# Designing a minibinder for a bacterial DUF2218 domain-containing protein

The target, a bacterial DUF2218 domain-containing protein: MTTVRADVRTDTPARWAKQLASHLGRKLTQEETPSGPQVVMDGEHGSARCLMDTTRPDVLRLEVEGSSPEVAERLTHVVGSHLERFGQKAGLVVEWHTP

The starting binder, 94 residues long: SISILPFTEDMLDMVRDDIKQLGKELPKYKKEIEKLKKYFIELKKANAGEQLKILKKILDIAKELIKKIPDKDGRQDAENYYNYIDQEYKHQNQ

Predicted structure:
């Protein structure tokens, strides 16, 4: 199991999470959790999930957990690039790290 | 598998979502929304050269419609879709 995390500074974490999960949910499985929406990527080479944790009012926490480093990295790229493109004018920055 | 189009399937999904958001926020602008839907159908069928022209038409109409959205949150969501698409248009048009 591989876990990576990004804390994205924003005044509207729930709105970003909703829009991001709604779009990614076209191809990925979308789920709701007590902490926020989650997307699941499941394939022949393993699975990964990304929790979009909106429990804090000033940060969107992205937490990716994958069955392997390779699958986890793929989902971090998908999630990070989409969010940065959605939020480019708002200055959103997605930086991943191992917690 | 298909590489005829210059845009990824993700980009086409983004354009569809943009139009859907605009239609949801602007129920009184049926003519303009139907025009966008017609352009989207054309975008999916067009070759690479025509796709940029059609996308520009979509972006121009969407930009004007966004100004008319009364709900602040719905307007922001439509702007986020627009900005996403506009970034790709500019990148492809370099």

All structures and outcomes described here come from computational prediction, and none from experiment.

The site lies on the target's helices and is rich in positive charge, with R15, R26, K27, R85 and K89. Among these sit the target's aromatic W16 and F86, its histidines H23 and H82, and its polar Q19, S22 and Q88. The starting binder meets this surface with helices 1 and 4. Each trial makes one or more replacements in the binder, beginning from the best design so far, and is judged against that design.

## Helices 1 and 4 against the basic surface

Problem 1. What does E9K/D10S/Y84R do? On helix 1, binder E9 forms a salt bridge with target K27, and binder D10 hydrogen-bonds to target H23 and H82. On helix 4, binder Y84 lies against target H82, R85 and F86.

Solution. The combination is predicted to be strongly deleterious, and no reliable binding arrangement emerges. Adding positive charge opposite a basic surface is a plausible cause, though no replacement can be singled out.

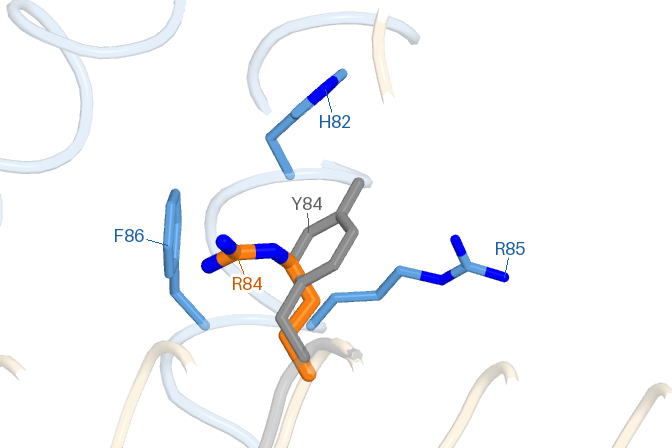
Y84R is overlaid on the earlier pose near target H82, R85 and F86, with the old side chain gray, the new one orange and target residues blue. Dashes in these pictures mark polar contacts in a single prediction; a bond that most other predictions lack is treated as absent in the text.

Problem 2. Binder D77, on helix 4, forms a salt bridge with target R15 and a backbone hydrogen bond with target Q19. How does D77Q fare?

Solution. Predicted affinity is far lower, and the binder's placement becomes uncertain. Glutamine can hydrogen-bond but has no charge, which suggests that the ion pair with target R15 matters.

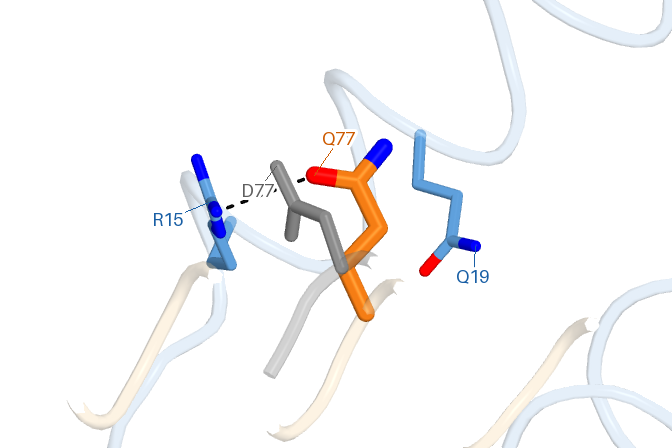
D77Q is shown with target R15 and Q19.

Problem 3. What follows from R16L/D73G/Q87F? Binder R16, on helix 1, sits near the similarly charged target R26. On helix 4, binder D73 forms a salt bridge with target R15, while binder Q87 hydrogen-bonds to the backbone of target R85 and touches target Q88.

Solution. The set is predicted to be very harmful, leaving no well-defined complex. Any relief of repulsion is probably outweighed by the lost polar contacts, and glycine may also loosen the helix.

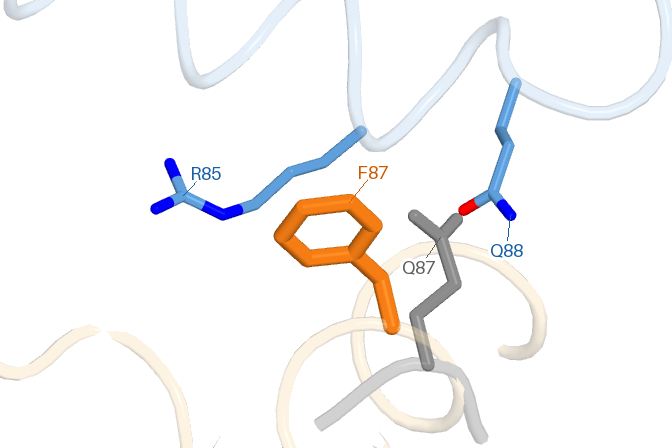
Q87F appears beside target R85 and Q88.

Problem 4. On helix 1, binder D17 hydrogen-bonds to target H23 and pairs with the charge of target R26. What happens with D17Y?

Solution. This replacement alone gives a much lower predicted affinity, with no trustworthy pose. Tyrosine cannot supply the salt bridge, and its ring may be too large for the space.

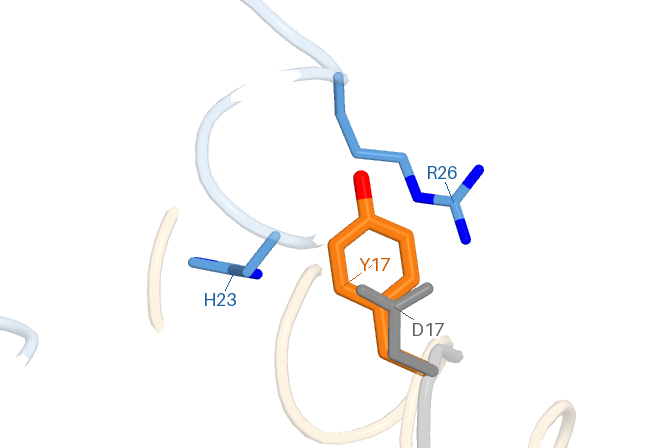
D17Y is drawn with target H23 and R26.

Problem 5. How about D13E/M14Y/Y81F/Q92E? On helix 1, binder D13 rests on target R26, and binder M14 on target H23 and F86. On helix 4, binder Y81 touches target Q19 and F86, while binder Q92 has no lasting contact.

Solution. Together they are predicted to be strongly deleterious, and the binder cannot be placed with confidence. A rigid ring in place of flexible methionine might crowd target F86, but the other replacements could also be responsible.

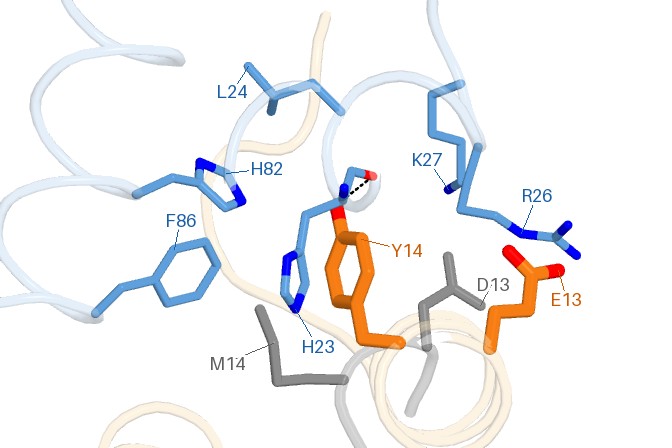
M14Y and D13E are shown among target H23, L24, R26, K27, H82 and F86.

## The helix 4 face and positions around the interface

Problem 6. Binder D18 lies on helix 1 and makes no consistent contact with the target. What does D18L do?

Solution. It is predicted to be beneficial and is carried forward. The leucine does not engage the target either, so contacts do not explain the gain. Leucine favors helices more than aspartate does, and may steady the neighboring binder D17.

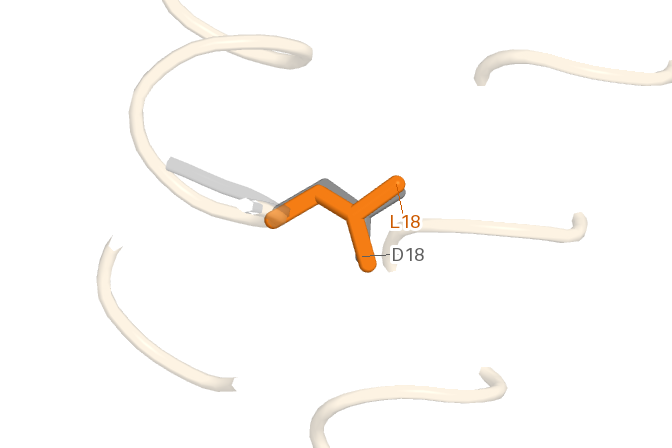
D18L is shown with no target residue near enough to draw.

Problem 7. What comes of M14Q/D77N/Y84K/Q87Y? Binder M14 and Y84 both touch target F86, binder D77 pairs with target R15, and binder Q87 hydrogen-bonds to target Q88 and the backbone of target R85.

Solution. Predicted affinity falls steeply, and no convincing arrangement is found. The likely costs are thinner nonpolar cover for target F86, a lost salt bridge, and a lysine beside target R85.

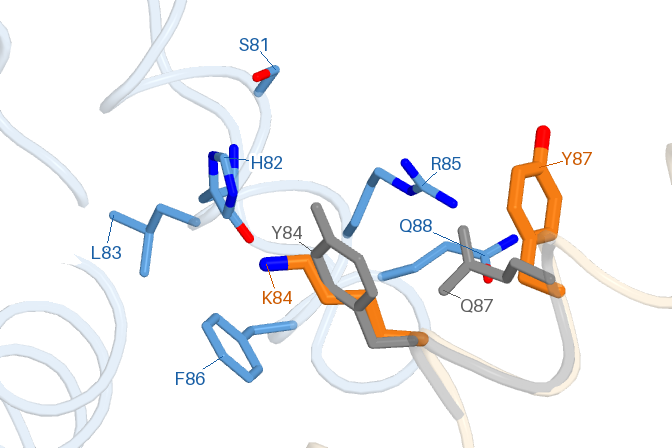
Y84K and Q87Y are overlaid on the earlier pose near target H82, R85, F86 and Q88.

Problem 8. Binder S3 sits in a loop, with no regular partner on the target. What is the effect of S3A?

Solution. It is predicted to be neutral and is not kept. Alanine finds no partner either, so the serine hydroxyl seems to matter little.

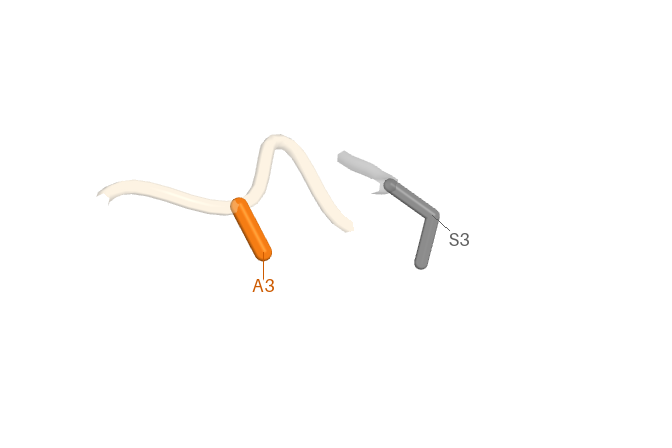
S3A is shown with the old binder overlaid on the new pose and no target residue nearby.

Problem 9. How does L12F/K20A/Y29F/E88Y fare? Binder L12 and K20 on helix 1, and binder Y29 in a loop, have no lasting target contacts. Binder E88 on helix 4 forms a salt bridge with target R85.

Solution. Predicted affinity is higher, and all four replacements join the best design so far. None of the new side chains holds a contact with the target, so the source of the gain is unclear. The salt bridge from binder E88 appears dispensable in this combination.

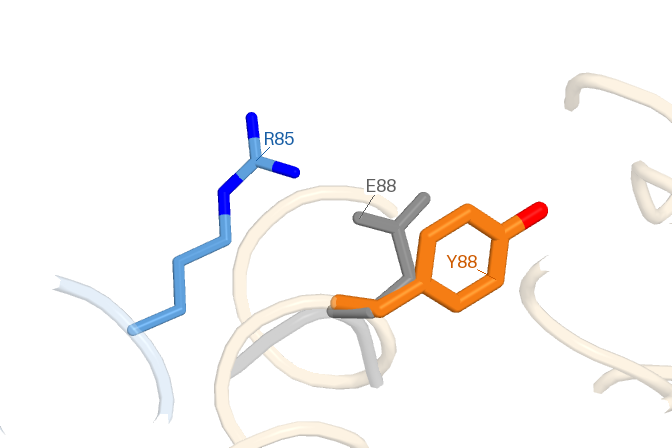
E88Y is drawn beside target R85.

## Contacts with target R15, Q19 and R85

Problem 10. What does R16E/D77M/Y81D bring? Binder R16 leans on target R26 despite their like charges, binder D77 pairs with target R15, and binder Y81 lies against target Q19 and F86.

Solution. The trio is predicted to be very harmful. Binder E16 gains a salt bridge with target R26, but binder M77 loses the one with target R15, and binder D81 only grazes the tyrosine's former partners. The binder shifts, its D10 leaving target H23 and H82 for target R85. The new ion pairs apparently cannot make up for these losses.

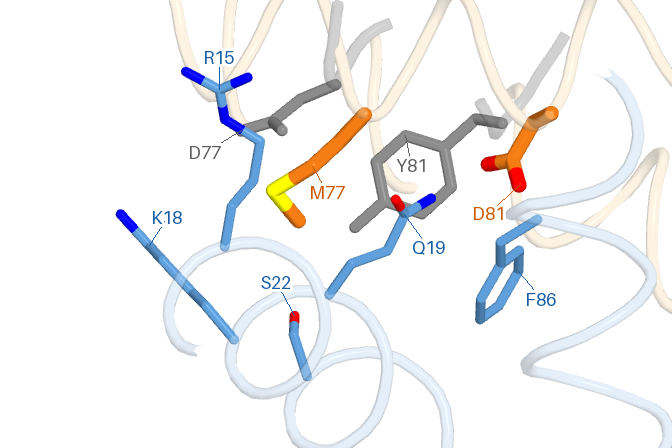
D77M and Y81D are shown with target R15, K18, Q19, S22 and F86.

Problem 11. Binder Q87 hydrogen-bonds to target Q88 and to the backbone of target R85. What happens with Q87D?

Solution. Predicted affinity is much lower. The aspartate still touches target Q88, but the hydrogen bonds are gone. It is shorter than glutamine and its side chain has no hydrogen to donate, so this position probably suits the reach and chemistry of the amide.

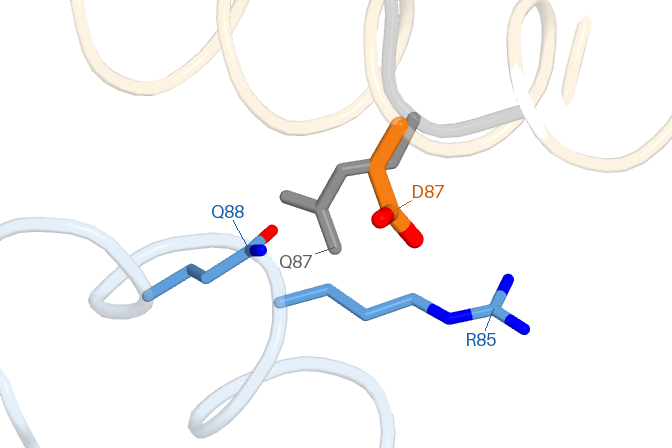
Q87D appears with target R85 and Q88.

Problem 12. And D10Y/Y84E/Q87W? Binder D10 hydrogen-bonds to target H23 and H82, binder Y84 covers target H82, R85 and F86, and binder Q87 engages target R85 and Q88.

Solution. These replacements are predicted to be strongly deleterious, with no dependable pose. Bulky rings take over hydrogen-bonding positions while an acid takes over a packing position, and either mismatch could be responsible.

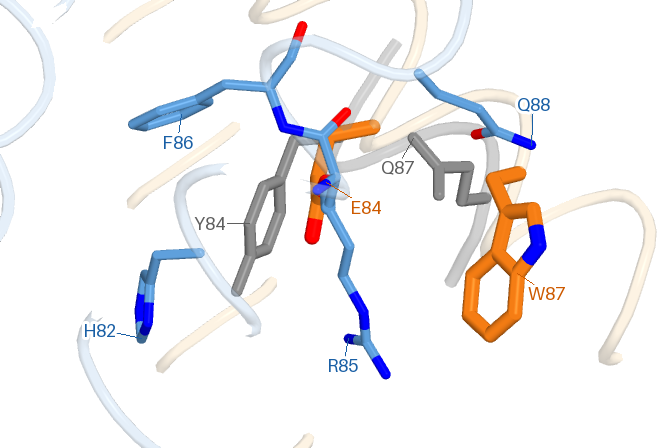
Y84E and Q87W are drawn with target H82, R85, F86 and Q88.

Problem 13. What results from D13E/D77K/N80L/N83L? Binder D13 now forms a salt bridge with target K27, as binder D77 does with target R15. On helix 4, binder N80 touches target W16 and hydrogen-bonds to target Q19, and binder N83 rests on target K89.

Solution. Predicted affinity is far lower, and the binding arrangement is unresolved. Lysine probably repels target R15, in keeping with the other trials that remove binder D77. Leucine also cannot reproduce the side-chain hydrogen bonding of binder N80.

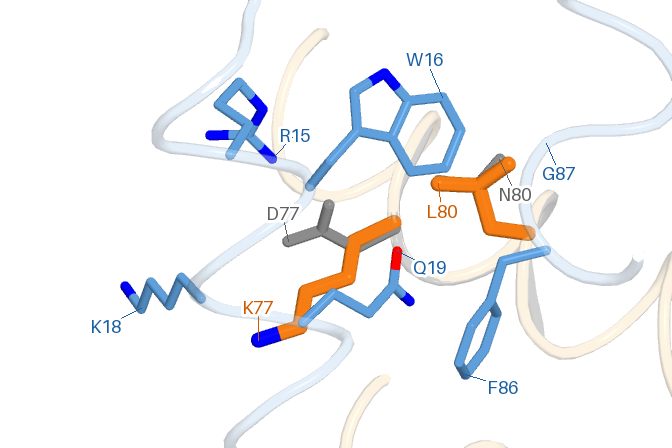
N80L and D77K are overlaid on the earlier pose near target R15, W16, Q19 and F86.

## The binder's N-terminal region and target R26 and K27

Problem 14. Binder S3 still has no target partner. What does S3A do now that L12F/K20A/Y29F/E88Y is in place?

Solution. Again it is predicted to be harmless but no help, and serine stays. As before, the alanine does not engage the target.

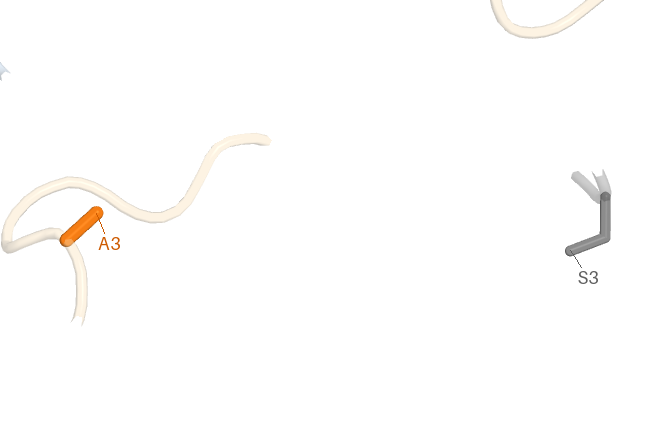
S3A is seen with the old binder overlaid on the new pose and no target residue in range.

Problem 15. What about S3A/E9D/K44E? Binder E9 by now only brushes target K27, and neither binder S3 nor binder K44, on helix 2, holds a target contact.

Solution. The set is predicted to be helpful and is carried forward. Binder D9 likewise just brushes target K27, and the other two gain no partner, so contacts offer no explanation. A more negative binder may suit this basic site. S3A alone is neutral, but the roles of E9D and K44E cannot be separated.

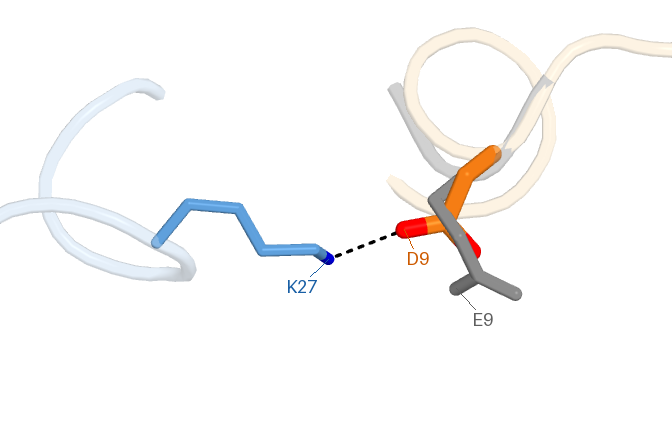
E9D is shown near target K27.

Problem 16. Binder R16 lies against target R26. How does R16Y fare?

Solution. It is predicted to be strongly deleterious. Tyrosine lies against target R26 too, so the contacts leave the loss unexplained. Arginine may contribute through its length or through interactions within the binder.

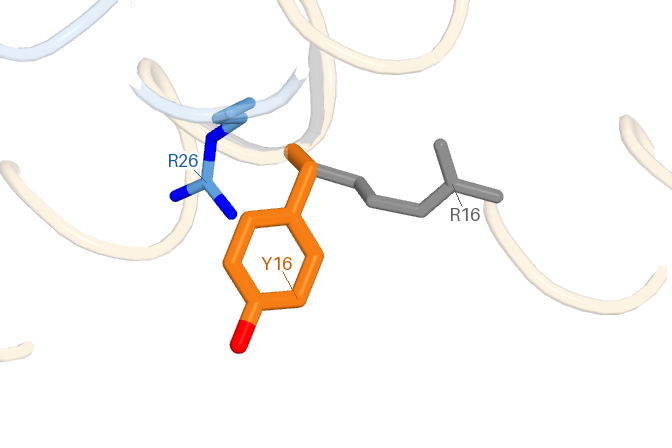
R16Y is drawn beside target R26.

## Helix 4 around target F86 and K89

Problem 17. Binder N83 touches target K89 and hydrogen-bonds to it. What does N83R do?

Solution. The replacement is predicted to be neutral and is not adopted. Arginine hydrogen-bonds to the backbone of target F86 instead. Among other adjustments, binder D17 settles against target H23, binder N80 stops packing against target Q19, and binder Q87 loses its bond to the backbone of target R85. Gains and losses seem to cancel, which also suggests that this backbone bond alone does not explain Q87D.

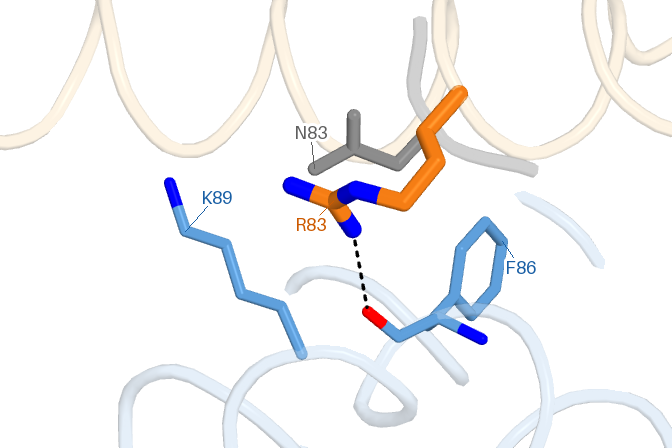
N83R appears with target F86 and K89.

Problem 18. What follows from D73L/G74Q/Y81H/Y84R, all on helix 4? Binder D73 pairs with target R15, binder G74 has no lasting contact, and binder Y81 and Y84 both lie against target F86.

Solution. Predicted affinity is much lower, and no clear pose emerges. The variant removes an acid, alters the aromatic packing and sets an arginine near target R85, any of which might account for the drop.

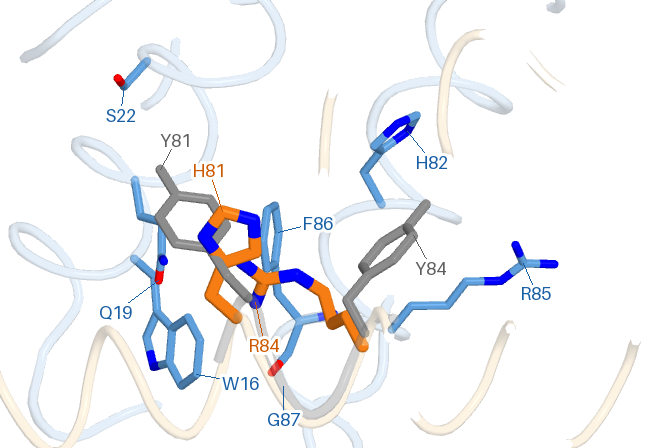
Y84R and Y81H are overlaid on the earlier pose near target Q19, H82, R85 and F86.

## The whole interface

The best design overall carries S3A/E9D/L12F/D18L/K20A/Y29F/K44E/E88Y. Its predicted affinity is far higher than that of the start, and its interface is modelled with confidence.

Its sequence: SIAILPFTDDMFDMVRDLIAQLGKELPKFKKEIEKLKKYFIELEKANAGEQLKILKKILDIAKELIKKIPDKDGRQDAENYYNYIDQYYKHQNQ

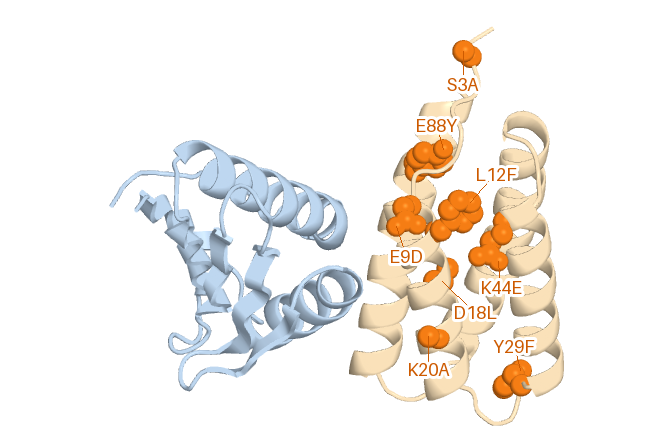
The final complex shows the target in pale blue, the binder in pale orange, and side chains that differ from the start as orange spheres.

The predictions favor short acidic side chains facing the target's arginines and histidines. The clearest cases are binder D17, at target H23 and R26, and binder D77, at target R15. Binder D10, D13 and D73 fit the pattern, although they are replaced only in combinations. Single replacements also favor glutamine over aspartate at binder position 87, and arginine over tyrosine at binder position 16.

Around target F86, the favored designs keep the methionine and aromatic rings of binder M14, Y81 and Y84, with the amide of binder N80 at target W16 and Q19. This evidence also comes from combined replacements. Binder position 83 accepts either asparagine or arginine.

The predictions argue against removing the central acids, placing positive charge at binder positions 77 or 84, and putting large rings at binder positions 10, 17 or 87. They favor keeping the central contacts and varying the residues around them, since every predicted gain here comes from new side chains that touch the target little or not at all.